# Substitutions in a minibinder against a DUF4250 protein

The target was a bacterial DUF4250 domain-containing protein.

Target sequence: MDKAGGDAHGYTVCLAQRRDEMDVSTLQRLDANILLGIINEKLRLECDGLEELLAYYDMTEDQLATRLLQIGYHYDPISNQFKAHG

Starting binder sequence: QMMRFRRQYRVLRPQVDAAKRKLRRRKRQSDNQELRIIIDVLIEYLDTLLDQARDELRAGDDIDEARDAVETLRTNLGHIQNADLDALEAQLQ

Predicted starting complex, target first:
């Protein structure tokens, strides 16, 4: 399956490497419902937790968590995903 | 019960397939690299949500987890189906 073609350090055939081409300003411009999908996939594929994800994008927890809470999602450390409130 | 969520999954799967085809078509029409990357991630996320719902329904031993997986799939399919990718592309220019 084609995972979007790119590769590590500017050469990767997997989607995980191509996410390196999106910076904080792009993430801040996305609709939160779309941002949710991007963040959850990054967490699933490449990050062991929220701290690693925040460091990767050079964001604070408040910058990310506040936006996703506004659409009803919170970080669940057990699943390492943002999940809907129950 | 669990059978309700299995039926919902069976309805959602072809809708996910159609959404992915629409996303691939839109990707082919765009030369904006940020949009193309976003589209690829959305396709991958839909596949992840399908797999998670299928796995919970196959296990069949935790109805709350199955419900959550199917509802997450439905909700995020809706977000992606309703995304205005033309407006997003213009914003990314």
């Amino acid at each position: 399956m084609d995972k979007a073609g790119g590769d590590a350090h500017g050469y990767t055939v997997c989607l995980a490497q191509r996410r390196d081409e999106m910076d904080v300003s792009t993430l801040q411009r996305l609709d939160a419902n779309i941002l949710l999908g991007i963040i959850n996939e990054k967490l699933r594929l490449e990050c062991d937790g929220l701290e690693e994800l925040l460091a990767y994008y050079d964001m604070t927890e408040d910058q990310l968590a506040t936006r996703l809470l506004q659409i009803g999602y919170h970080y669940d450390p057990i699943s390492n995903q943002f999940k809907a409130h129950g | 019960q669990m059978m309700r969520f299995r039926r919902q999954y069976r309805v959602l799967r072809p809708q996910v397939d159609a959404a992915k085809r629409k996303l691939r078509r839109r990707k082919r029409q765009s030369d904006n690299q940020e949009l193309r990357i976003i589209i690829d991630v959305l396709i991958e996320y839909l596949d992840t949500l399908l797999d998670q719902a299928r796995d919970e329904l196959r296990a069949g031993d935790d109805i709350d987890e199955a419900r959550d997986a199917v509802e997450t799939l439905r909700t995020n399919l809706g977000h992606i189906q309703n995304a205005d990718l033309d407006a997003l592309e213009a914003q990314l220019q």

All structures and binding outcomes described here came from computation, and none was measured.

## Trial 1

The binder substitutions E44->A and D68->H left predicted binding about the same. In helix 2, A44 gave up salt bridges to target R19 and R44 but removed a negative charge beside target E41. In helix 3, H68 gained a contact with target K83, while elsewhere the contacts with target R18 disappeared. These effects may have offset one another. The starting design remained the parent sequence.

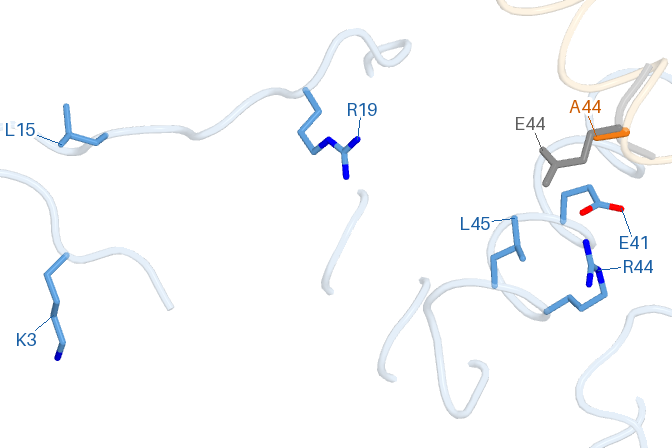
E44->A, with the old side chain gray, the new one orange, and target residues including R19, E41 and R44 blue. The close-ups each come from a single predicted structure, whose polar contacts are dashed; the description keeps to bonds found in a majority of the models.

## Trial 2

I38->Y with Q91->D was strongly disfavored by the calculation. Binder I38 had grazed target M22, L30, I34 and I38, and Q91 in helix 4 had hydrogen-bonded to the backbone of target R29. The variant could not be placed reliably, so crowding by tyrosine and loss of that bond were only possible explanations.

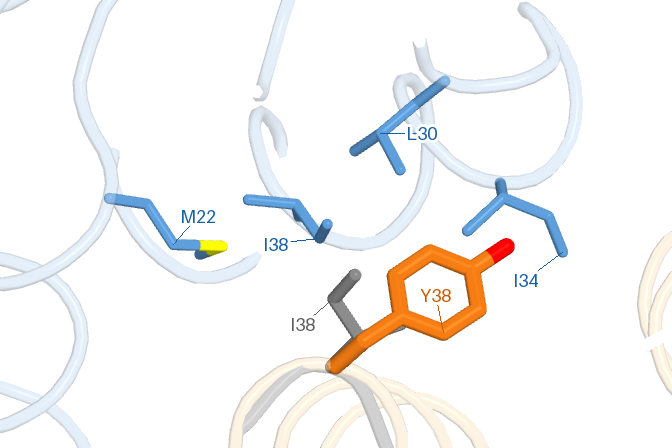
I38->Y, laid onto the parent's pose, with target M22, L30, I34 and I38.

## Trial 3

With E44->Y and Q52->S, the modelled interaction got weaker. The pair removed the glutamate that bridged to target R19 and R44 and shortened a side chain at the edge of target R44. The variant's position on the target was uncertain, leaving no dependable new contacts to explain the loss.

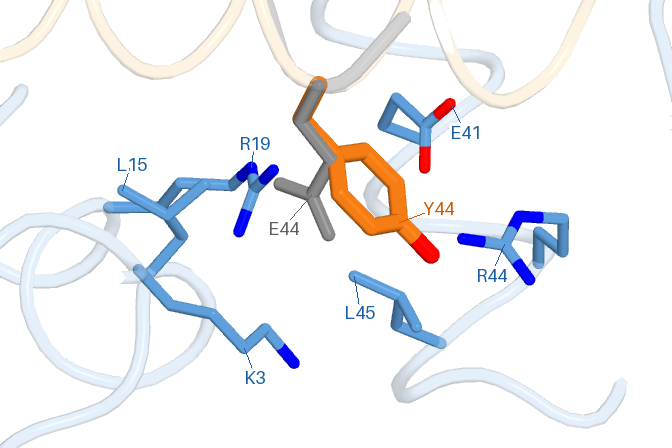
E44->Y, superimposed on the parent's pose, near target R19, E41 and R44.

## Trial 4

E34->Q and E44->P produced a large predicted gain. Binder E34, in helix 2, had held its charge near target D23. Neutral Q34 kept the hydrogen bond to target T26, added others to the backbone of E21 and D23, and lay against M22. P44 gave up the salt bridges and only brushed target E41. Relief of repulsion and the new hydrogen bonds plausibly helped, though neither substitution was tested alone. This variant became the parent sequence.

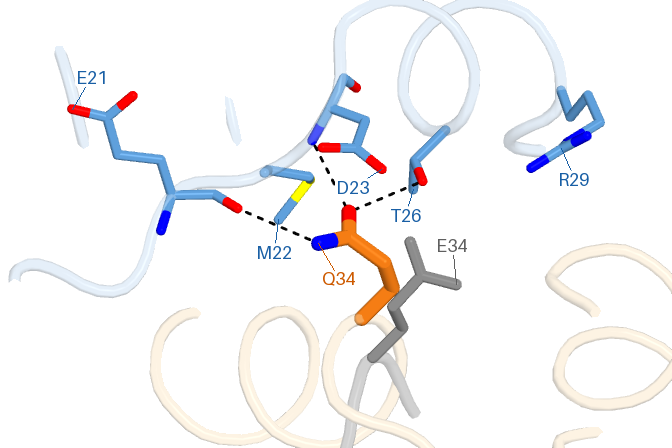
E34->Q with target E21, M22, D23 and T26.

## Trial 5

The variant carrying I37->A and V41->A was expected to be a weaker binder. Binder I37 had covered target D20, E21 and M22, whereas A37 reached only M22. One helical turn along, A41 kept target I38 but lost E41. The smaller side chains probably buried less of the target's surface.

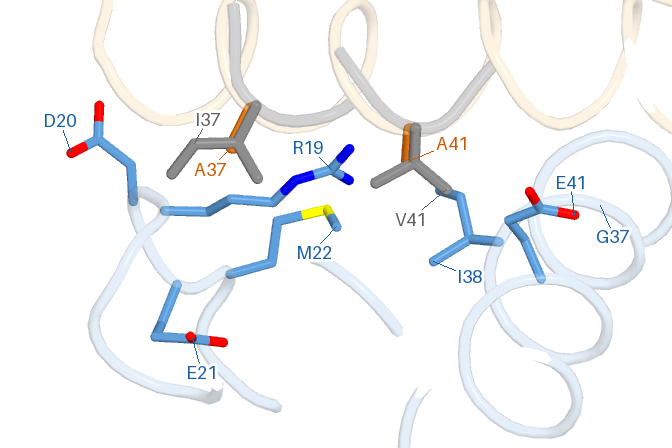
I37->A and V41->A with target D20, E21, M22, I38 and E41.

## Trial 6

Q34->E together with I38->V gave a predicted loss. Binder E34 still bonded to target T26, but lost the backbone hydrogen bonds and brought a negative charge back beside target D23. Binder V38 touched target M22 and L30 just as isoleucine had, which made the glutamate the likelier cause.

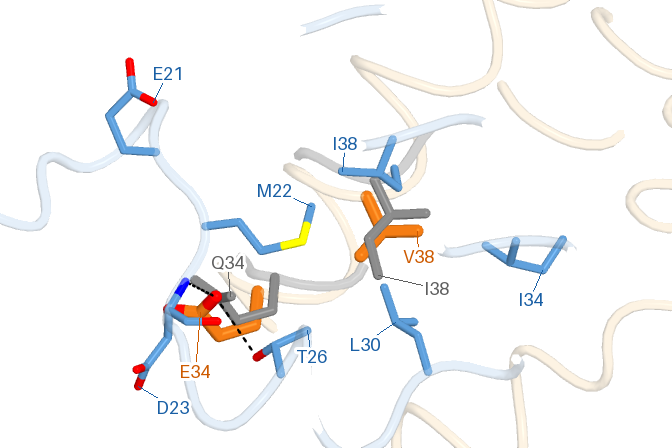
Q34->E and I38->V with target M22, D23, T26 and L30.

## Trial 7

The calculation disfavored Q34->E paired with P44->S. Binder E34 again lacked the bonds to the backbone of target E21 and D23. New hydrogen bonds from binder S44 to target E41 and from binder Y45 to target N40 apparently did not compensate. Two losses sharing Q34->E suggested that an acid suited this position poorly.

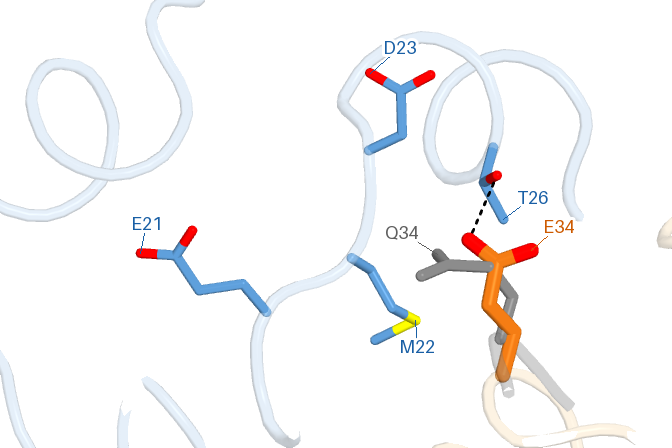
Q34->E beside target E21, M22, D23 and T26.

## Trial 8

Q34->A and I37->D made the modelled interaction much weaker. A34 had no lasting contact in place of glutamine's hydrogen bonds. D37 left the target's D20, E21 and M22 stretch and only skimmed R19. An aspartate was probably a poor match for that acidic stretch, although its effect could not be separated from the alanine's.

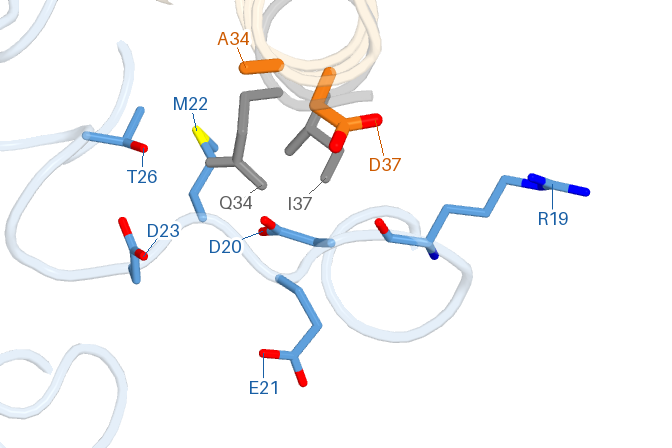
Q34->A and I37->D with target R19 through D23 and T26.

## Trial 9

A large predicted loss followed I38->M and L42->M. Binder M38 kept target M22 but lost L30, and binder M42 kept target I34 but lost I38. Both positions stayed hydrophobic, so the flexible, unbranched methionines may have fitted this nonpolar patch less well in shape.

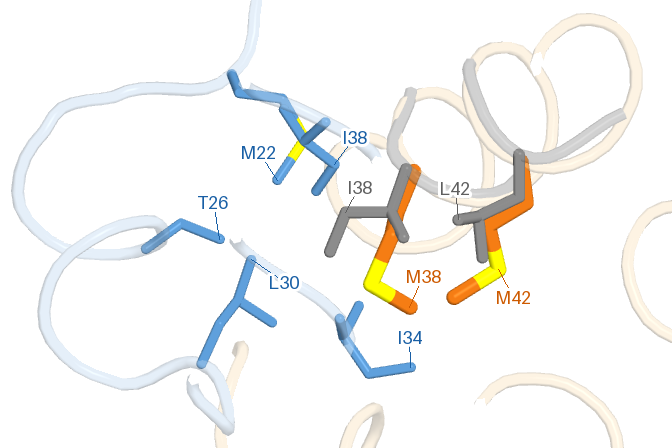
I38->M and L42->M with target M22, L30, I34 and I38.

## Trial 10

With L42->Q and P44->G, the modelled interaction got stronger. Q42 exchanged leucine's nonpolar contacts with target I34 and I38 for a hydrogen bond to the backbone of target I34. G44, like proline, hardly reached target E41. Elsewhere, binder Y45 and N76 gained hydrogen bonds to target N40 and Y73, respectively, while binder L88 loosened from target L30. Removing a proline from helix 2 may have let it settle differently. Both substitutions entered the parent sequence.

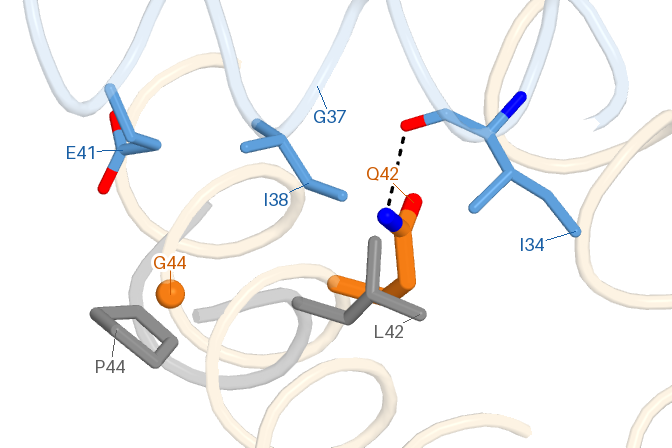
L42->Q and P44->G with target I34, G37, I38 and E41.

## Trial 11

Y45->F combined with L88->Q was expected to give a much weaker binder. F45 still lay over target G37, N40 and E41, but lost the hydroxyl bond to N40 and bonded to E41 through its own backbone. In helix 4, L88 had lightly touched target L30 and I34; Q88 pressed closer and bonded to the backbone of target R29 and D31. The binder shifted, and its Q42 and Q91 lost their bonds to the target backbone, perhaps outweighing the new contacts.

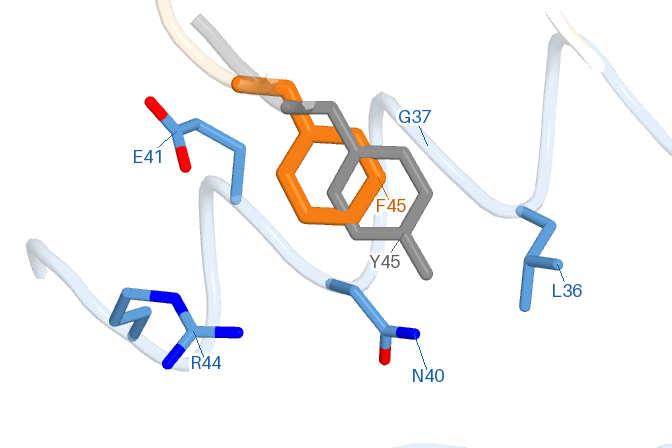
Y45->F with target G37, N40 and E41.

## Trial 12

Q34->L and R67->E made no appreciable difference to predicted binding. L34 rested against target E21, replacing glutamine's hydrogen bond to the backbone of target D23. Binder position 67, in helix 3, had no persistent contact in either form. Position 34 therefore seemed not to require a polar side chain. The parent sequence was retained.

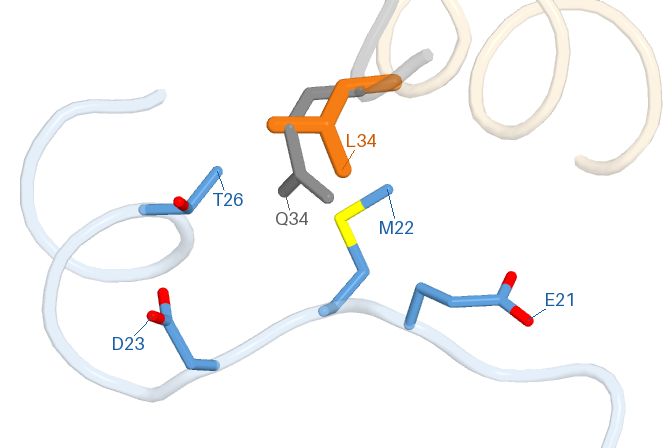
Q34->L near target E21, M22, D23 and T26.

## Trial 13

The calculation heavily disfavored I37->R with L88->H. R37 kept isoleucine's contacts with target D20 and M22, adding a salt bridge to D20 and a hydrogen bond to the backbone of target R19. H88 leaned on target L30, while binder Q91 lost its bond to the backbone of target R29. The contacts did not readily explain so large a loss, though that bond had also broken when L88 was replaced in trial 11.

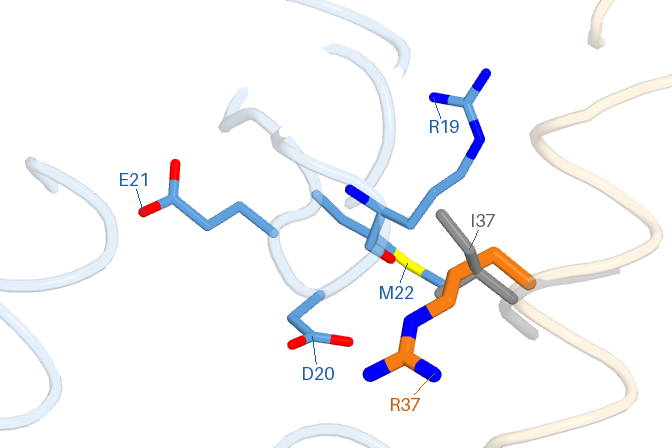
I37->R with target R19, D20, E21 and M22.

## Trial 14

V41->L and G44->H led to a large predicted loss. L41 kept target I38 but lost valine's contact with target E41, and H44 engaged E41 no more than glycine had. The hydrogen bond from binder N76 to target Y73 also disappeared. Added bulk at either position may have disturbed how helix 2 sat.

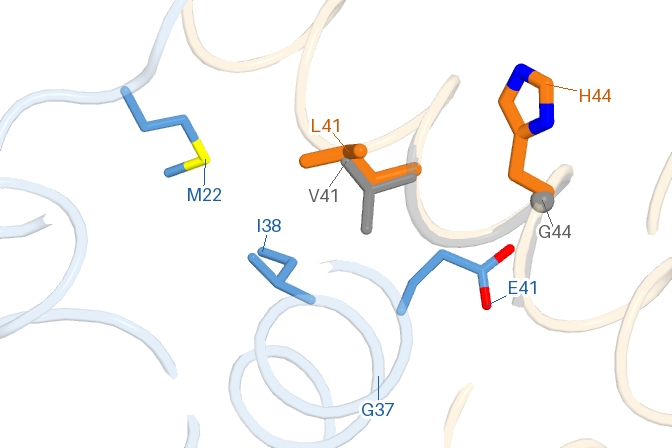
V41->L and G44->H with target M22, G37, I38 and E41.

## Trial 15

Q34->I with Y45->F was favored by the calculation. Binder I34 traded the bond to the backbone of target D23 for nonpolar contact with target M22. F45 left target N40 and reached L36 while staying over G37 and E41. Better hydrophobic contact may have outweighed the lost hydrogen bonds, including that of binder Q42. Since Y45->F also appeared in trial 11, L88->Q became the likelier source of that loss. This variant was carried forward as the parent sequence.

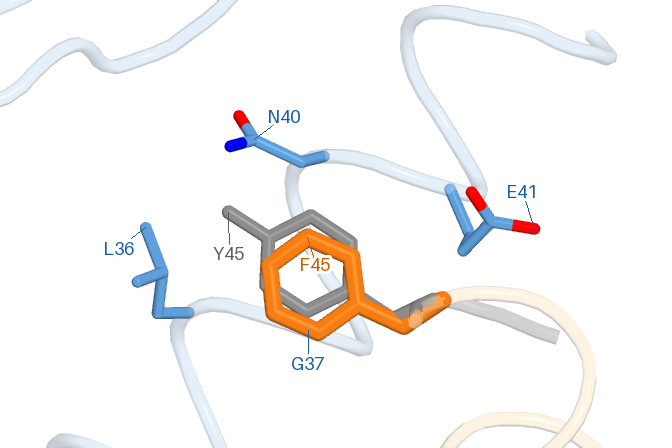
Y45->F beside target L36, G37, N40 and E41.

## Trial 16

V41->K and Q91->M weakened the modelled interaction. K41 formed a salt bridge with target E46 and kept target I38, but lost valine's contacts with G37 and E41; binder F45 also lost target E41. M91 stayed against target R29, bonded through its own backbone, but lacked glutamine's side-chain hydrogen bond. The salt bridge apparently did not repay these losses.

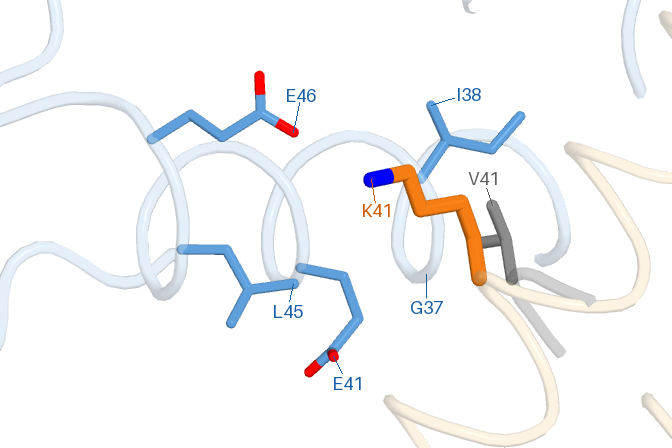
V41->K with target G37, I38, E41 and E46.

## Trial 17

After G44->E and D64->E, predicted binding was essentially unchanged. Unlike glycine, E44 reached target L15 and formed a salt bridge with R19, but it also placed its charge beside target E41, possibly cancelling the benefit. Binder position 64 made no steady contact before or after. Neither substitution was kept.

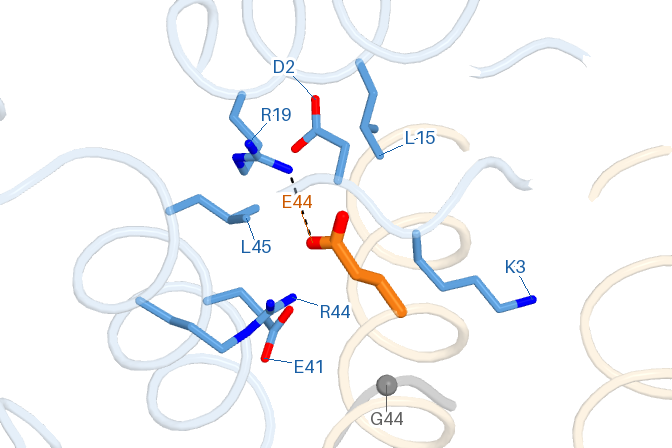
G44->E with target L15, R19 and E41.

## What the predictions favored

The best design overall came from trial 15 and was expected to be a much stronger binder than the start. It carried E34->I, L42->Q, E44->G and Y45->F, and its interface was modelled with confidence.

Final binder sequence: QMMRFRRQYRVLRPQVDAAKRKLRRRKRQSDNQILRIIIDVQIGFLDTLLDQARDELRAGDDIDEARDAVETLRTNLGHIQNADLDALEAQLQ

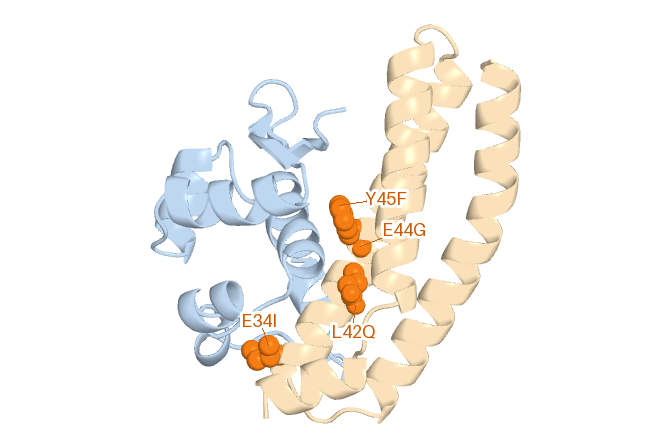
The final complex, with the target pale blue, the binder pale orange and side chains that differ from the start as orange spheres.

Binder helix 2 carried most of the interface. The predictions favored an uncharged residue at position 34, either glutamine bonding to the target's loop backbone or leucine or isoleucine resting on that loop. They also favored isoleucine at 37 and 38 near target M22, a compact valine at 41 against target G37 and I38, and an aromatic ring at 45 over target G37. Glutamine at 42 and glycine at 44 were favored as a pair. Hydrogen bonds from binder T48 to target E41 and R44, N76 to target Y73, and Q91 to the backbone of target R29 completed the site, along with binder H79 against target N33.

Because substitutions came in pairs, individual liabilities remained inferences. The predictions argued against an acid at binder position 34, charges or alanine at 37 and 41, larger side chains at 38 and 41, and polar replacements for L88. No variant that added a salt bridge gave a predicted gain, so close nonpolar fit appeared to matter more to this target than added charge pairing.